A tryptophan surrounded by methionines marks the binding site on the target, a minor capsid protein from Lactobacillales. The binder is an 87-residue miniprotein with a short strand and three helices. All structures and binding effects here are computed, not measured.

Target sequence: MLHVKVEKGSVDRKLSVVNINSALYYMTAQMHPDMNLYAPKRQGNLRDKSFVNKNRITYTVPYAKPQFRGMVNGSRIKNYTTPGTSRRWDLRAKANHMNAWRKAFIKGGNL

Starting binder: DNSHEIDLGNIQKEVKVSLLKEIILEELEKAKKKYERLLEESESEELREGYRERIKAIERAIEKIKNLKGSPEEKRKKIKETIKNLN

In silico complex, binder last:
Amino acid sequence: MLHVKVEKGSVDRKLSVVNINSALYYMTAQMHPDMNLYAPKRQGNLRDKSFVNKNRITYTVPYAKPQFRGMVNGSRIKNYTTPGTSRRWDLRAKANHMNAWRKAFIKGGNL
Amino acid sequence: DNSHEIDLGNIQKEVKVSLLKEIILEELEKAKKKYERLLEESESEELREGYRERIKAIERAIEKIKNLKGSPEEKRKKIKETIKNLN
């Protein structure tokens, strides 16, 4: 068996539970505003009345779910009036901000 | 109740595994450079052959990790297996 030594101490520090939780906290804090860039704006309440709790972003206004799904009473919503916003704004944010989220994770975990 | 929650868990798992991959690849490159220096410094053919074999094993591990496919959990498991087989 061929033996190659990988430096264990550095890996264990970077991947500790405490360090990973810190990294996730910072990443999630960045994800919230990045997702809201693509969420419908209208009066602003959808974005302004949203919050982060652990691994979830909650949108509290009563129209959040149909706007996110892009459907109301079985019919497709067609009039997302603010440029750059749409249904499934989580997918839009993911498509454009994964590098920023990785950087926030690295910073939050001192990686 | 029309409130809506976006679950961030899958994105979080993707980032975690991607950074595990980067951390491990960095450590493998460091180990490879160590054996390359030992190879340059050694005059013993027996030691030089051992260092060459270690370099090749590290290079194979790097290539395997760079080309991983599957879910984040499958990738994490394969990374751990690859490192275990080197050590």

Each candidate makes swaps in the baseline, the best binder so far.

## Candidate 1

I23V with R76E gives a predicted gain and becomes the baseline. In the binder's first helix, Ile23 rests against target Lys14, whereas the smaller valine only grazes Lys14 and Leu111. Binder Ile24 now reaches target Leu15, perhaps because the helix has room to settle. Position 76 has no lasting contact either way, and neither swap can be credited alone.

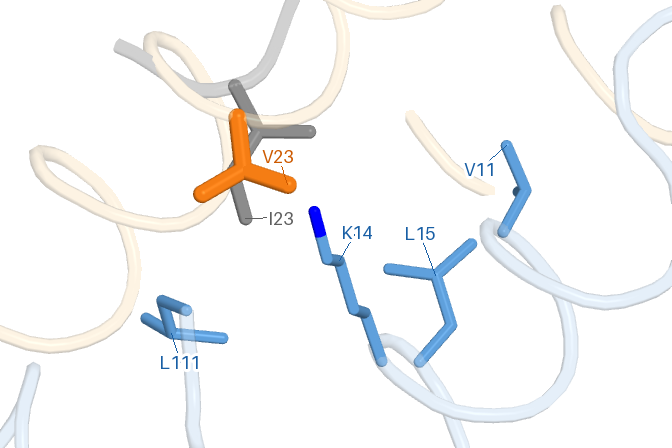
I23V beside target Val11, Lys14, Leu15 and Leu111, with the old side chain gray, the new one orange and target residues blue. These views use one predicted model apiece and draw its polar contacts as dashes; only those that persist from model to model count as bonds in the text.

## Candidate 2

D1I and D7N leave predicted binding about level, so the baseline stands. On the binder's strand, neutral Asn7 gives up the aspartate's salt bridge to target Arg56, and terminal Ile1 loses a faint contact with target Lys65. Binder Glu5 now leans on that arginine, which may compensate.

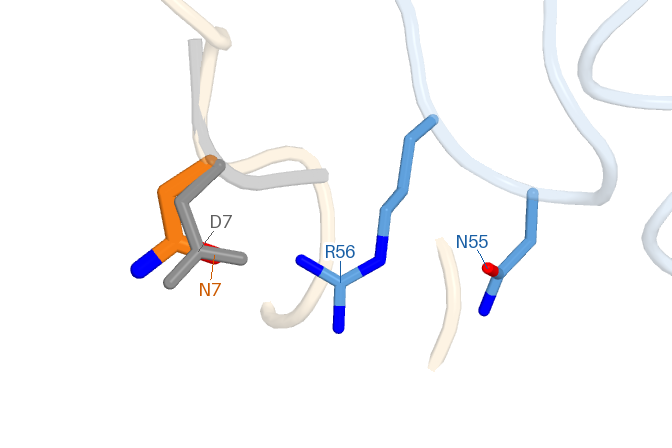
D7N with target Asn55 and Arg56.

## Candidate 3

N2P with I11L brings a predicted loss. Binder Ile11, in the first helix, nestles among target Met31, Lys94, Met98 and Trp101; leucine meets only Asp90 and Lys94. Proline in the binder's opening loop makes no stable contact, and the binder shifts. Leucine's different branching may fit poorly, though proline's backbone constraint could also be responsible.

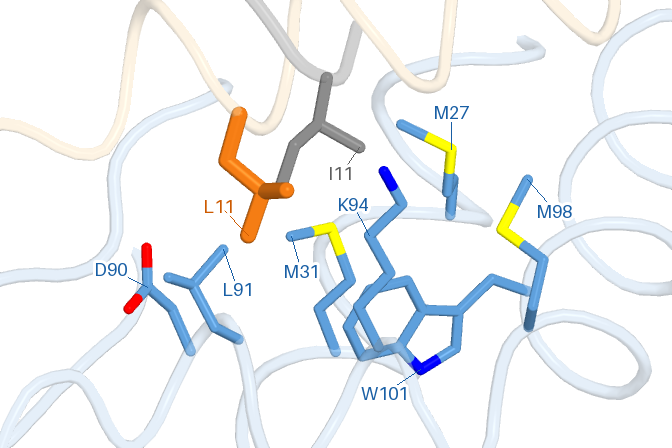
I11L among target Met31, Asp90, Lys94, Met98 and Trp101.

## Candidate 4

Neither gain nor loss is predicted for E14R with L86Y, and both are set aside. Binder Tyr86, ending the third helix, trades leucine's glancing contact with target Val4 for packing against Leu2 and Val6. Binder Arg14 loses glutamate's light touch on target Lys94 and Met98. The added aromatic surface brings no evident net benefit.

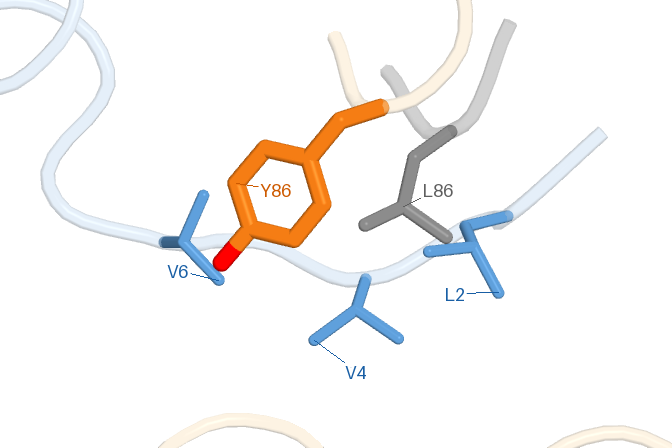
L86Y near target Leu2, Val4 and Val6.

## Candidate 5

A predicted loss follows D7L and E27K. Binder Leu7 cannot form the salt bridge to target Arg56. Binder Lys27, in the first helix, keeps its contact with target Val11 and pairs with Glu7, but brings a positive charge close to target Lys14. Since candidate 2 tolerates losing the Arg56 bridge, repulsion or the hydrophobic leucine seems the likelier cause.

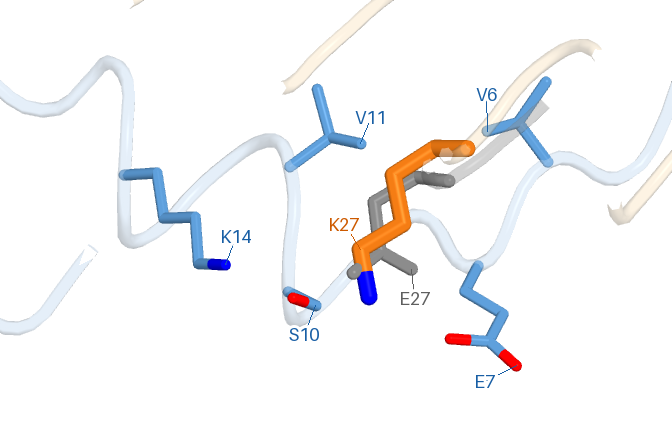
E27K beside target Glu7, Val11 and Lys14.

## Candidate 6

H4F and I11M make little predicted difference and are not kept. On the binder's strand, Phe4 preserves histidine's backbone hydrogen bond to target Tyr59 and its packing against Ala64, Lys65 and Phe68. Binder Met11 retains target Met31, Lys94 and Trp101, exchanging Met98 for Met35 and Asp90. Flexible methionine apparently adapts to the pocket that isoleucine fills.

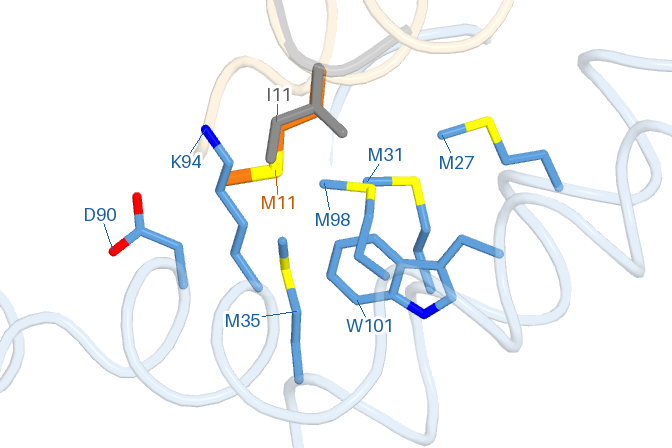
I11M among target Met31, Met35, Lys94 and Trp101.

## Candidate 7

Together, A31L and N87M produce a predicted gain and enter the baseline. Binder Leu31 extends from the first helix to brush target Glu7 and Lys8, where alanine has no regular contact. At the binder's tip, Met87 lies against target Lys8, while asparagine only skims Val4. Either swap may help by covering more of the target's N-terminal loop.

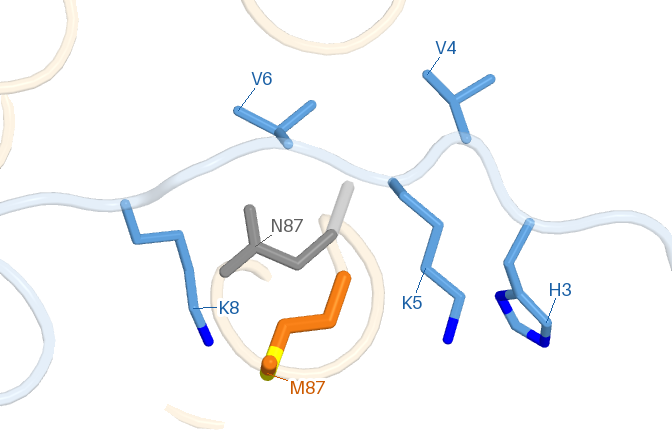
N87M along target Val4, Lys5, Val6 and Lys8.

## Candidate 8

For N2G with Q12Y, the prediction is a loss. Binder Gly2 exchanges packing on target Pro62 for backbone hydrogen bonds to Ala64 and Lys65. In the binder's first helix, Tyr12 keeps glutamine's contacts with target Leu24, Thr28 and Asn55, adding Met27 and a hydrogen bond to the Lys54 backbone. These richer contacts do not explain the result.

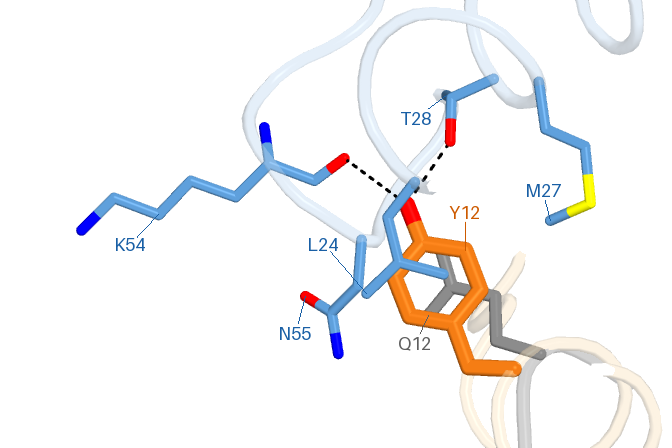
Q12Y with target Leu24, Met27, Thr28, Lys54 and Asn55.

## Candidate 9

I11H and L19Y incur a predicted loss. Binder His11 abandons target Met31, Lys94 and Trp101 for Leu91. Further along the helix, binder Tyr19 keeps target Phe105 but loses Arg102 and Ile106. The binder moves, and its His4 loses its packing. A polar ring probably suits the hydrophobic pocket poorly, although the bulky tyrosine may contribute.

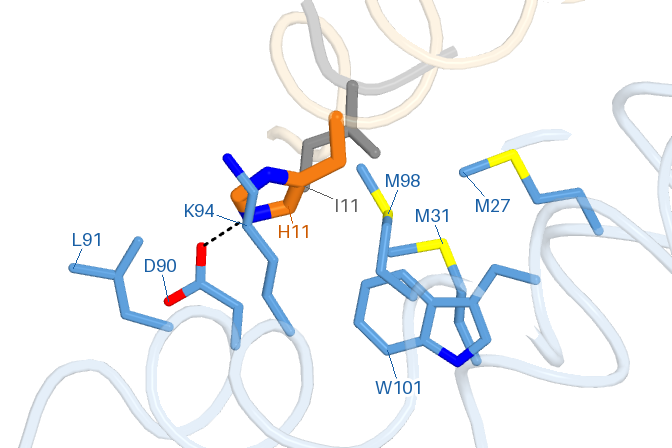
I11H with target Met31, Leu91, Lys94 and Trp101.

## Candidate 10

Pairing L19Y with L31M also yields a predicted loss. Binder Tyr19 leaves target Arg102 and Ile106 for Lys14, Leu15, Asn19 and Ile20, while binder Met31 moves to target Val6. The backbone hydrogen bond between binder Leu8 and target Asn55 disappears. Both candidates carrying Tyr19 fall behind, suggesting that leucine fits better, though neither isolates the swap.

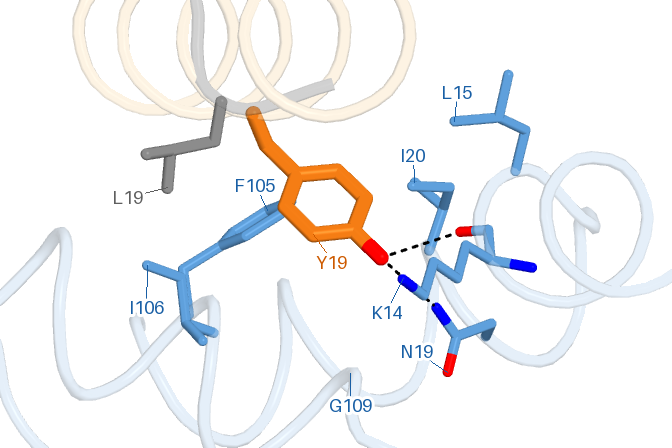
L19Y among target Lys14, Leu15, Asn19, Ile20, Phe105 and Ile106.

## Candidate 11

D1R with Q12Y comes out as a predicted loss. The binder's first residue stays peripheral, skimming target Pro62 instead of Lys65. Binder Tyr12 again adds target Met27 and Lys54, but binder Val15, Lys16 and Ser18 lose their contacts with target Met98, Phe105 and Arg102, respectively. The ring may unsettle the helix, although it is never tested alone.

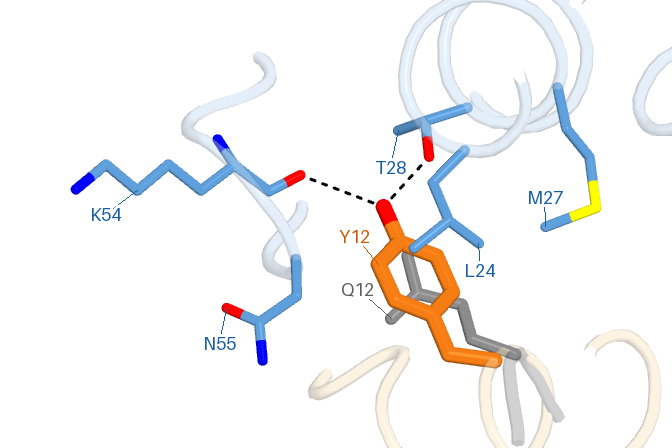
Q12Y beside target Leu24, Met27, Thr28, Lys54 and Asn55.

## Candidate 12

The swaps I24K and L86G lead to a predicted loss. Binder Ile24 covers target Val11 and Leu15, a hydrophobic pair that charged lysine fails to engage. Binder Gly86 gives up only a marginal contact with target Val4, but glycine may also loosen the end of the third helix.

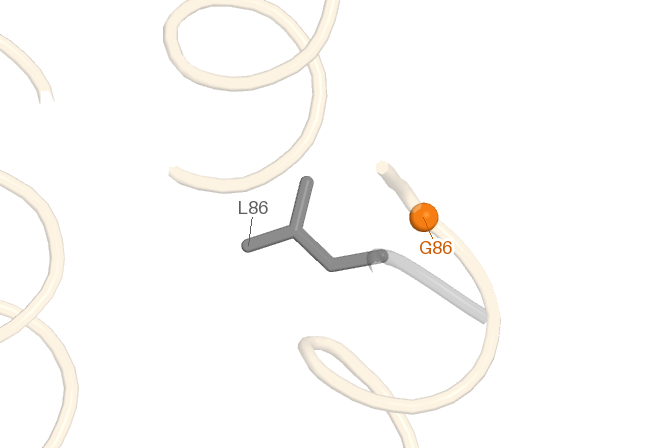
L86G, with the old binder overlaid on the new pose and no target residue near enough to draw.

## Candidate 13

A loss is predicted for L20I with I58D. Binder position 20 touches target Leu15 and Ile20 with either side chain, and position 58, in the second helix, has no persistent target contact in either form. Direct contacts thus explain little. Aspartate might disturb the helical bundle, and binder Glu27 does lose its salt bridge to target Lys14.

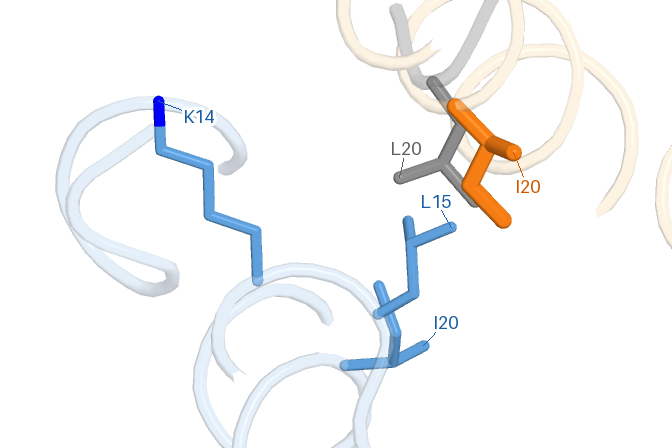
L20I near target Lys14, Leu15 and Ile20.

## Candidate 14

L38R and M87N deliver a predicted gain and are carried forward. Where leucine makes no lasting contact, binder Arg38 reaches from the first helix to form a salt bridge with target Glu7. The restored binder Asn87 keeps methionine's contact with target Lys8, adding Lys5 and a hydrogen bond to the Val6 backbone. Both plausibly suit this loop's charges and available backbone.

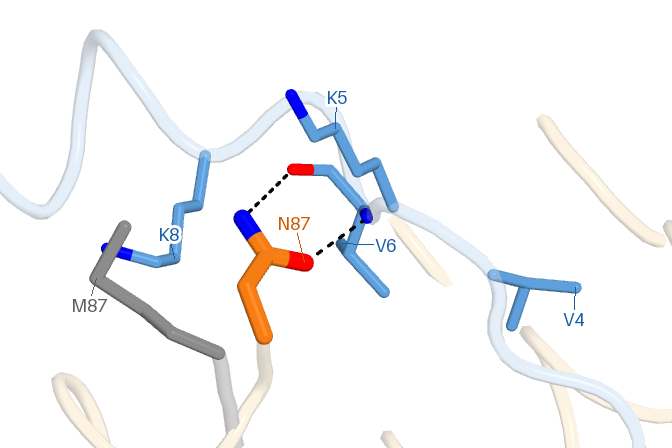
M87N along target Val4, Lys5, Val6 and Lys8.

## Candidate 15

With R54Q and I83V, predicted binding is essentially unchanged, and the baseline stays. In the binder's second helix, Gln54 preserves arginine's packing on target Val4 and Val6 and its hydrogen bond to the Lys5 backbone, so the charge seems dispensable. In the third helix, the shorter Val83 loses target Lys8 but still covers Val11 and Leu15.

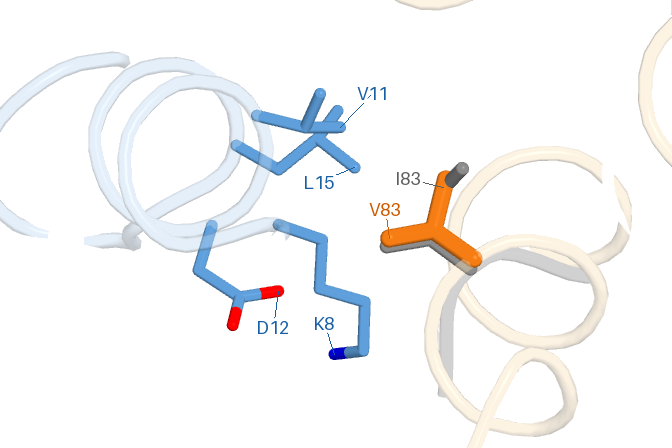
I83V beside target Lys8, Val11, Asp12 and Leu15.

## Candidate 16

H4F with N87Q is predicted to be roughly neutral and is not adopted. Binder Phe4 again reproduces histidine's contacts, suggesting that either ring serves. Binder Gln87 loses asparagine's hydrogen bond to target Val6 and only brushes the loop, with no clear net cost.

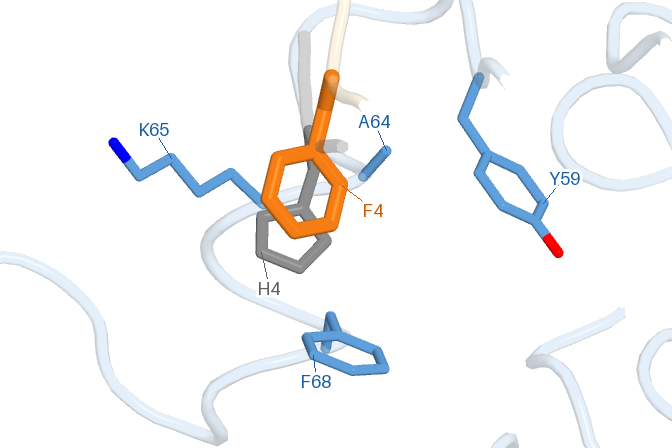
H4F among target Tyr59, Ala64, Lys65 and Phe68.

## Candidate 17

L20S and G50K result in a predicted loss. Small, polar Ser20 on the binder scarcely reaches target Leu15 and Ile20, which leucine covers. Binder Lys50, in the second helix, loses glycine's slight contact with target Leu2 and Val4. Binder Ile79 and Ile83 also release target Leu15, suggesting that the whole hydrophobic cluster loosens.

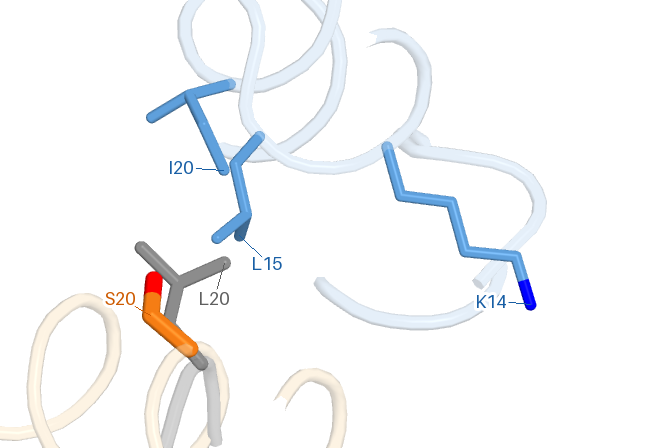
L20S near target Lys14, Leu15 and Ile20.

## What the target favors

Candidate 14 is the best design overall, with a large predicted gain over the start. It carries I23V, A31L, L38R and R76E, with position 87 back at asparagine.

Final binder: DNSHEIDLGNIQKEVKVSLLKEVILEELEKLKKKYERRLEESESEELREGYRERIKAIERAIEKIKNLKGSPEEKEKKIKETIKNLN

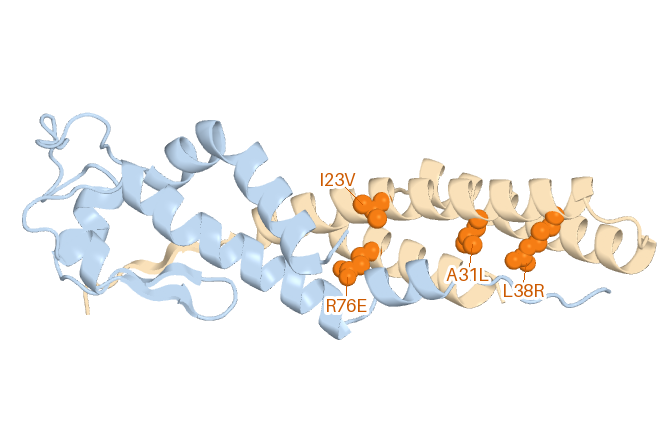
The final complex, with the target pale blue, the binder pale orange and side chains that differ from the start as orange spheres.

The predictions favor a binder strand that pairs with the backbone of target Ile57 and Tyr59, with a ring at position 4 and hydrophobic Ile6 beside it. Along the binder's first helix, they favor isoleucine or methionine at 11 against target Trp101, glutamine at 12, and leucine at 19 against target Phe105. Binder positions 20, 24, 79 and 83 supply aliphatic side chains around target Leu15, with a compact valine nearby at 23.

Toward the target's N-terminus, the preferred model pairs binder Glu27 with target Lys14 and binder Arg38 with target Glu7, while binder Leu31 and Asn87 lie along the loop. Because the swaps come in pairs, individual effects remain inferences. The predictions nevertheless argue against leucine or histidine at binder position 11, tyrosine at 12 or 19, polar or charged replacements at 20, 24 or 58, and a positive charge at 27.